Client: The target is the molybdopterin synthase sulfur carrier subunit from Acidobacteriota.

Its sequence is: MQIKVLFFGATADIAGKRSEELQVNEGATAKTVLAELFSRFPPLAAQKLHISIDQEYAREDSIVKNGNEVAVFTAVSGG

The starting minibinder is: SKEEREARKVLRKIHRKFLELSDELYNIRKKIKKLSKKKARKELKKFRKKFDKHFNKLKKLAKKHPKKAARPMAALVDLDEELNKQIRKVEARN

Computed backbone of the complex, before any changes:
Amino acid sequence: MQIKVLFFGATADIAGKRSEELQVNEGATAKTVLAELFSRFPPLAAQKLHISIDQEYAREDSIVKNGNEVAVFTAVSGG
Amino acid sequence: SKEEREARKVLRKIHRKFLELSDELYNIRKKIKKLSKKKARKELKKFRKKFDKHFNKLKKLAKKHPKKAARPMAALVDLDEELNKQIRKVEARN
Repeated sequence: MQIKVLFFGATADIAGKRSEELQVNEGATAKTVLAELFSRFPPLAAQKLHISIDQEYAREDSIVKNGNEVAVFTAVSGG
Repeated sequence: SKEEREARKVLRKIHRKFLELSDELYNIRKKIKKLSKKKARKELKKFRKKFDKHFNKLKKLAKKHPKKAARPMAALVDLDEELNKQIRKVEARN
């Protein structure tokens, strides 16, 4: 199944883009999506990340569905 | 139900605006590092005004669903605190 990953702030800088389409297996969780993103963009692993699915905060065990928009962003923190 | 659908629309609107404002503040933080104290202050003042306008509007909207909107509104409160921190950092420059 296919999802659209959205990047903001620090995660957009790390990814070098504002969005990416990602293929994931049926039953994939937010944790699975994050693991794939860490593989593609290793510096993300050093960030404390939050994730939302279709504009709602998600937990690590939240299931993603075909066509979901998955936003990946950092906690708000100072420089 | 109808109430649940409306609550979800409100929560999504608050979260979407948080993502937009958070992204904007991140970029302002990068920009102001390259600016003089005077110019950095001006940039933060413009954003403070924009942020407060949206925050007040979303606060009113959140009152319709106070328990469900608590988490996305807390994110906006954290963003407000980060903006205050950036203002204090610029004012502390020599």

Consultant: All structures and outcomes here are computed predictions, with no binding measurements behind them.

Client: The first mutant is F18→Y, in the binder's first helix, where F18 rests against target F73 and V76. What happens?

Consultant: The edit is predicted to improve binding and is carried forward. Tyrosine keeps the aromatic ring and both contacts, so the contacts alone don't explain what its hydroxyl adds.

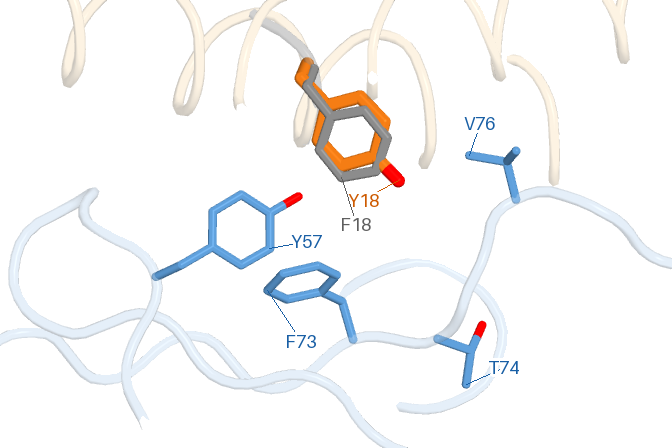
F18→Y, with the old side chain in gray, the new one in orange, and target Y57, F73, T74 and V76 in blue. Each close-up shows one of several predicted models, with close polar atoms joined by dashes; the discussion ignores those that don't recur across predictions.

Client: Binder D23, in the same helix, touches target F8, hydrogen-bonds to the G9 backbone and forms a salt bridge with target R18. What about D23→Q?

Consultant: Compared with the best design so far, it is predicted to impair binding severely. Glutamine keeps only the backbone hydrogen bond. It is neutral and longer, so both charge and fit may suffer.

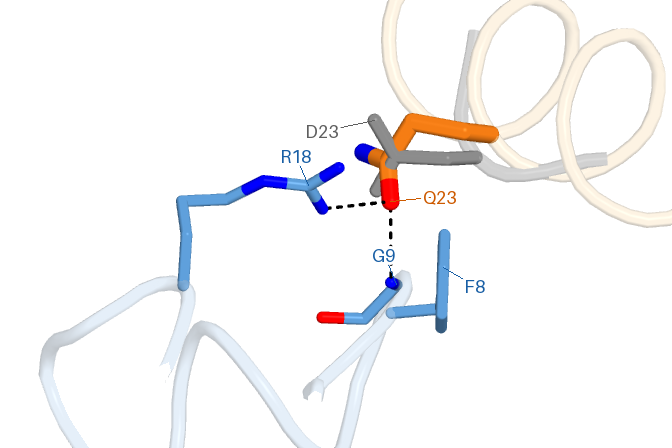
D23→Q beside target F8, G9 and R18.

Client: Farther along, binder K30 forms a salt bridge with target D13. How does K30→Y fare?

Consultant: It is predicted to impair binding, so lysine stays. Tyrosine finds no lasting contact with the target, and the missing charge pair is the likely cost.

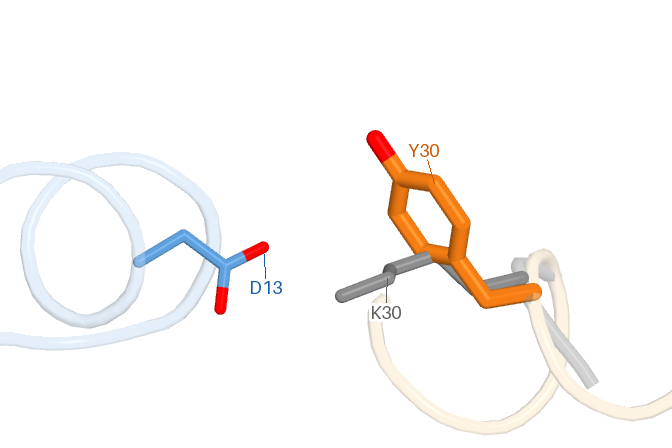
K30→Y with target D13.

Client: In the best design so far, R12 lies against target Q55 and E56, making a salt bridge with the latter. What does R12→K do?

Consultant: Predicted binding is essentially unchanged, and R12 is retained. Lysine touches both residues without forming the bridge, which suggests that a long, positive side chain is enough here.

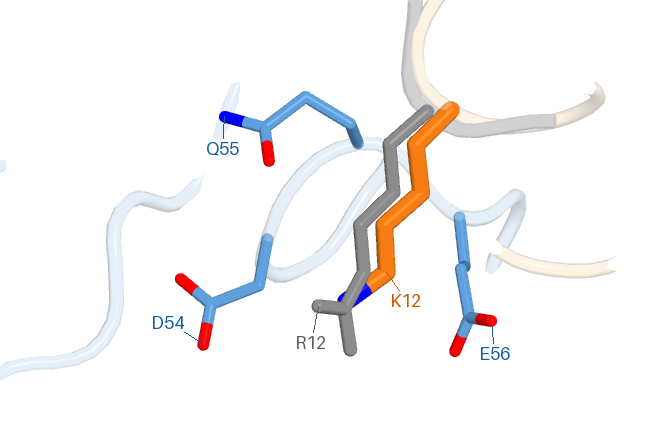
R12→K near target D54, Q55 and E56.

Client: Binder Y18 sits against target F73 and V76. What follows from Y18→H?

Consultant: This edit is predicted to impair binding greatly. Histidine loses F73 and only grazes target Y57 and V76. Its smaller, more polar ring probably covers this hydrophobic patch poorly.

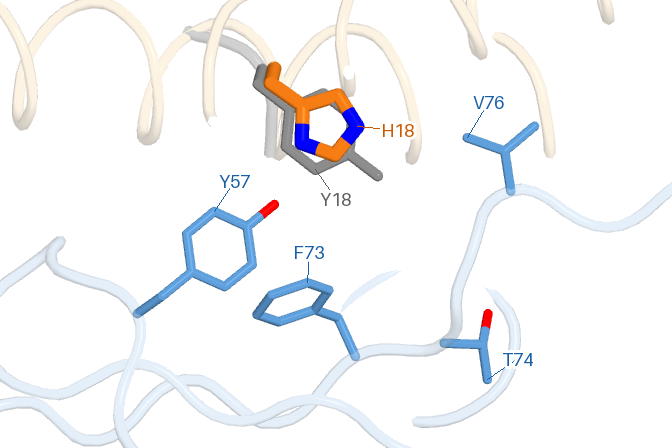
Y18→H among target Y57, F73, T74 and V76.

Client: And D23→E, at the binder aspartate that meets target F8, G9 and R18?

Consultant: Binding is predicted to be strongly impaired. Glutamate retains the F8 contact and the salt bridge but loses the hydrogen bond to the G9 backbone. Charge alone seems insufficient, and the extra methylene may push the carboxylate out of place.

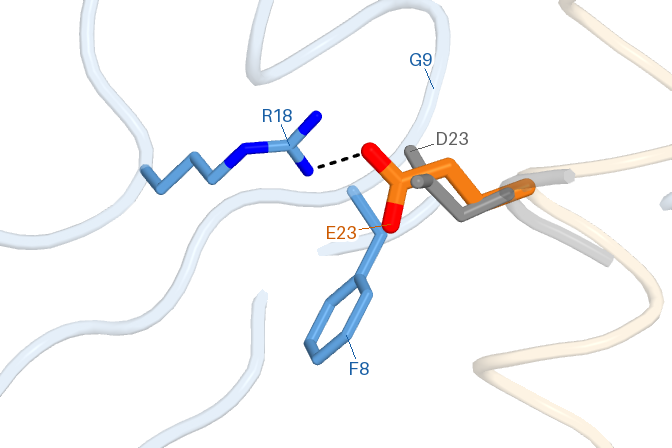
D23→E with target F8, G9 and R18.

Client: R16, also in the binder's first helix, leans on target Q55. How does R16→Y compare?

Consultant: The swap is predicted to impair binding. Tyrosine still touches Q55, so the contacts offer no clear cause. A flexible, positive side chain may be better suited to this acidic neighborhood.

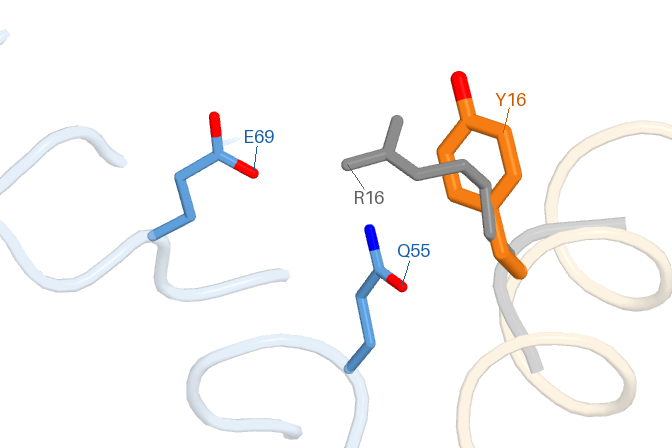
R16→Y near target Q55 and E69.

Client: What about R12→N, where the binder's arginine touches target Q55 and pairs with E56?

Consultant: That is predicted to impair binding. Asparagine reaches Q55 but no longer E56. Since lysine is tolerated, the loss probably reflects shorter reach, missing positive charge or both.

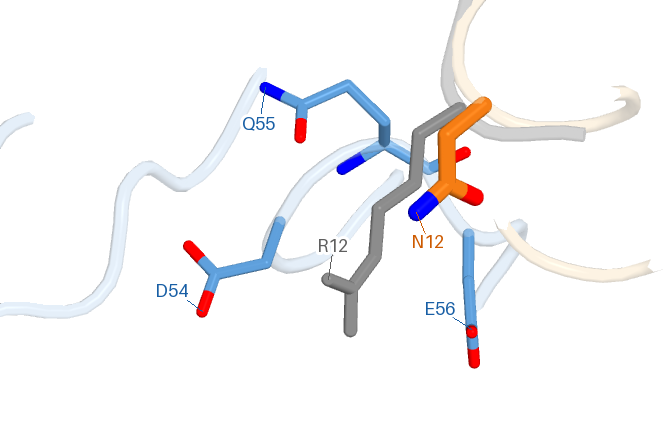
R12→N beside target D54, Q55 and E56.

Client: Binder H15 hydrogen-bonds to target S52 and nestles among Q55, Y57 and F73. What is the effect of H15→K?

Consultant: It is predicted to impair binding sharply. The mutant has no reliable placement on the target, so its contacts can't be read. A flexible lysine presumably cannot replace a compact ring that both fills this site and makes a hydrogen bond.

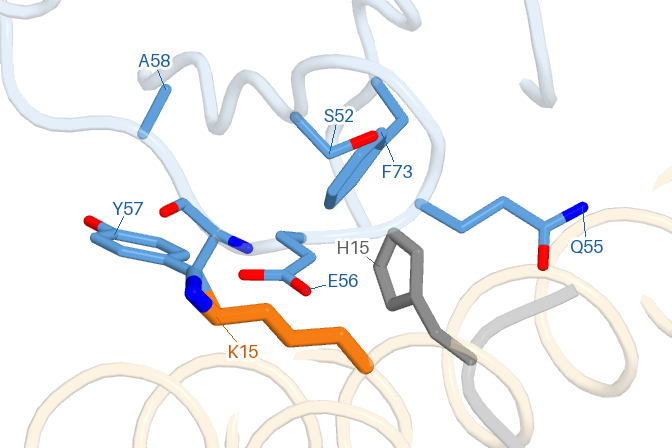
H15→K amid target S52, Q55, Y57 and F73.

Client: In the binder's third helix, R71 lies against target Y57. How does R71→L turn out?

Consultant: Leucine is predicted to impair binding heavily, and the bound arrangement becomes uncertain. Arginine's long chain and flat, charged tip can lie along an aromatic ring, which leucine may be too short to imitate.

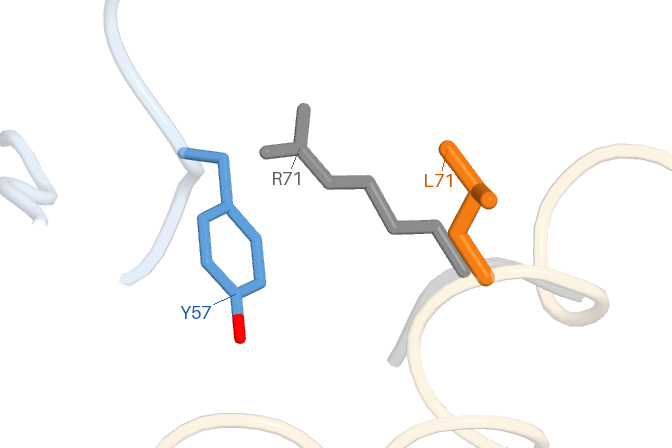
R71→L with target Y57, the mutant overlaid on the earlier design's pose.

Client: Back in the first helix, binder L19 contacts target F8 and F73. What does L19→F give?

Consultant: Binding is predicted to be severely impaired, with no dependable model of the complex. Both side chains are hydrophobic, but the space by those two target rings may be too tight for a third.

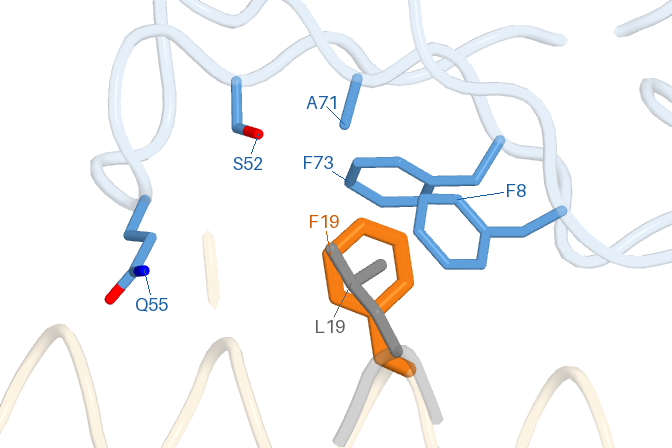
L19→F near target F8, S52, A71 and F73.

Client: Binder Y26 covers target G9, A10 and D13 and hydrogen-bonds to D13. What happens with Y26→S?

Consultant: The edit is predicted to impair binding greatly, leaving the binder's position in doubt. Serine has a hydroxyl too, but it probably can neither reach D13 nor cover the surface beneath the ring.

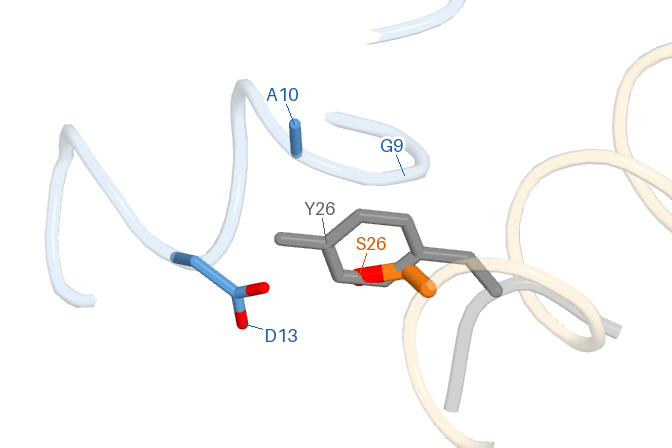
Y26→S with target G9, A10 and D13.

Client: L79, in the binder's third helix, touches target V76. How about L79→V?

Consultant: This is predicted to improve binding, so the best design so far now carries Y18 and V79. Valine still touches V76, while binder Y18 loses its own contact with that residue. A smaller side chain may let the surfaces settle differently, though the contacts show no obvious gain.

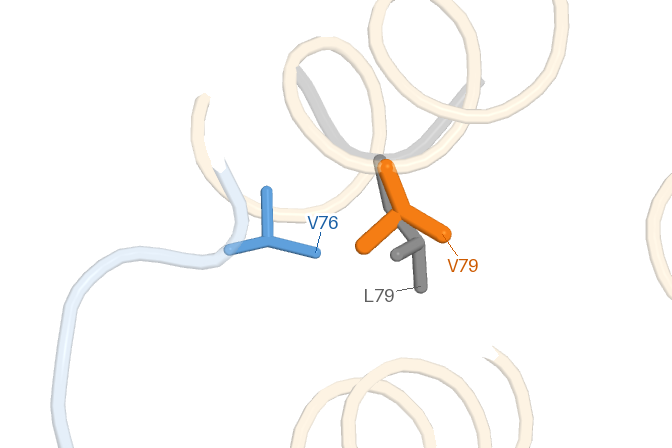
L79→V beside target V76.

Client: Binder Y18 now rests on target F73 alone. What does Y18→I do?

Consultant: It is predicted to impair binding strongly. Isoleucine meets target Y57 in place of F73, and binder V79 loses target V76. A branched aliphatic chain seems a poor substitute for a broad aromatic face.

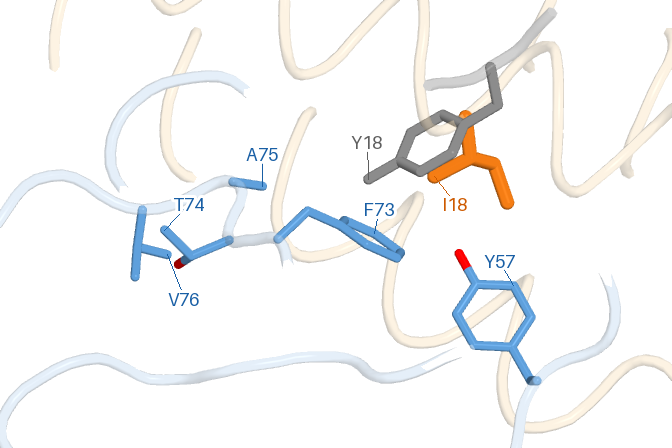
Y18→I among target Y57, F73 and V76.

Client: And Y26→N, replacing the binder ring that lies over target G9 and A10 and bonds to D13?

Consultant: Asparagine is predicted to impair binding severely, and no trustworthy bound arrangement emerges. Together with serine, it suggests that a small polar group cannot supply tyrosine's reach and packing.

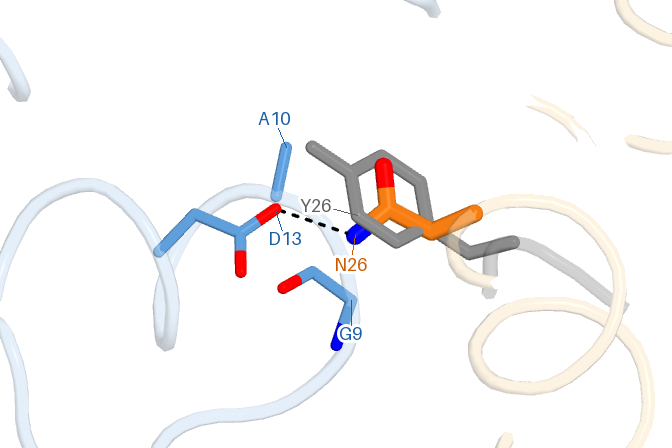
Y26→N near target G9, A10 and D13.

Client: What of D23→V, given the binder aspartate's contacts with target F8, G9 and R18?

Consultant: The change is predicted to impair binding. Valine keeps F8 but makes neither polar interaction, and binder R12 loses its packing against target E56. The penalty is milder than for glutamine or glutamate, hinting that extra length is especially costly, although those mutants lack V79.

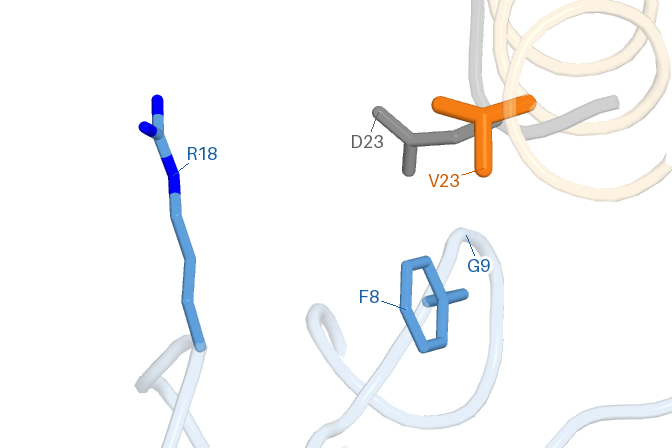
D23→V beside target F8, G9 and R18.

Client: With V79 in the binder and Y18 against target F73, how does Y18→H fare?

Consultant: Here too it is predicted to impair binding greatly. Histidine hydrogen-bonds to target S77, and binder Y26 picks up target G78, but the F73 contact goes and binder V79 parts from target V76. The new contacts apparently cannot make up for the lost packing.

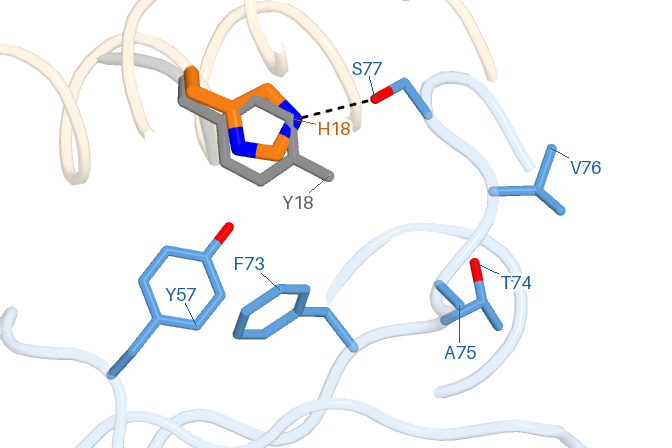
Y18→H with target Y57, F73, V76 and S77.

Client: Early in the first helix, binder R8 forms a salt bridge with target E56. What about R8→I?

Consultant: Predicted binding stays about level, and R8 remains. Isoleucine only brushes E56, so this bridge looks dispensable, perhaps because binder R12 pairs with the same glutamate.

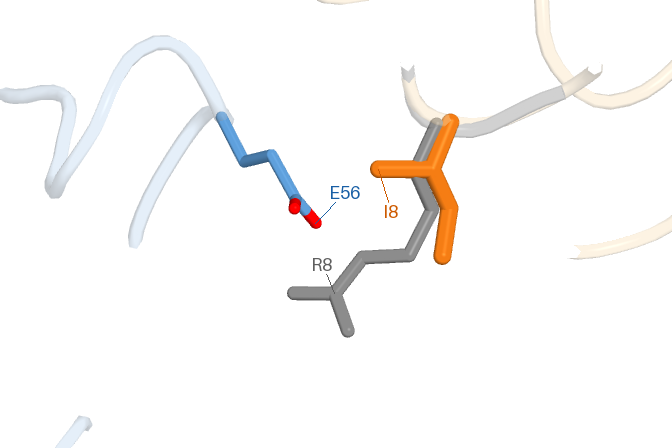
R8→I beside target E56.

Client: Binder S22, in the first helix, makes only glancing contact with target V76. What does S22→M do?

Consultant: It is predicted to improve binding and is kept. Methionine reaches both target F8 and V76. Binder D78 also gains hydrogen bonds to the backbone and side chain of target S77, while binder V79 loses V76. The longer, flexible hydrophobic chain probably fills space that serine leaves empty.

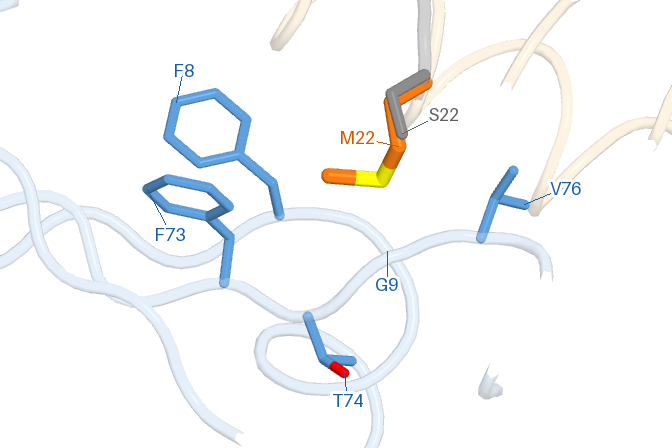
S22→M among target F8, G9, F73, T74 and V76.

Client: Which design ranks highest overall?

Consultant: The one combining F18→Y, L79→V and S22→M, which together are predicted to improve binding greatly over the start, with a confidently modelled interface.

Its sequence is: SKEEREARKVLRKIHRKYLELMDELYNIRKKIKKLSKKKARKELKKFRKKFDKHFNKLKKLAKKHPKKAARPMAALVDVDEELNKQIRKVEARN

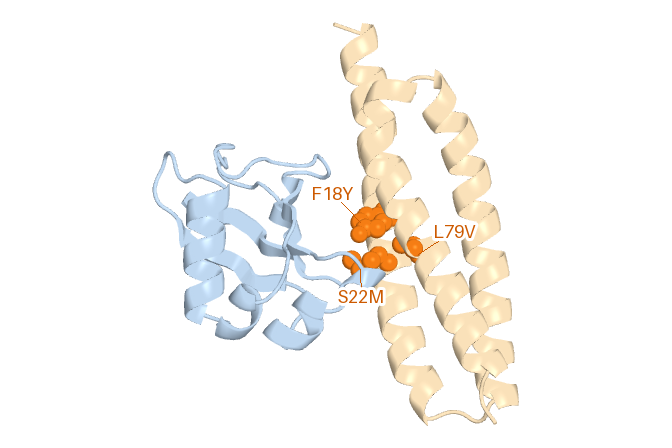
The final complex, with the target in pale blue, the binder in pale orange and the side chains that differ from the start as orange spheres.

Client: So what does this target want from a binder?

Consultant: The predictions favor a first helix that covers target F8, F73 and V76 with well-fitted side chains: a large aromatic ring at binder position 18, preferably tyrosine, with leucine at 19 and methionine at 22. Around that core they favor precisely placed polar groups. Binder H15 bonds to target S52, binder D23 engages the target's G9 backbone and R18, and binder Y26 and K30 share target D13.

Toward the edge, they favor a long, positive side chain at binder position 12 and arginine over tyrosine at 16, while position 8 tolerates isoleucine. In the third helix, they favor R71 against target Y57 and valine over leucine at 79.

The predictions argue most strongly against lengthening binder D23, enlarging L19, trading the rings of H15, Y18 or Y26 for smaller or nonaromatic groups, and putting leucine at 71. At several of these sites, keeping the charge or the hydrophobic character appears insufficient unless the shape also fits.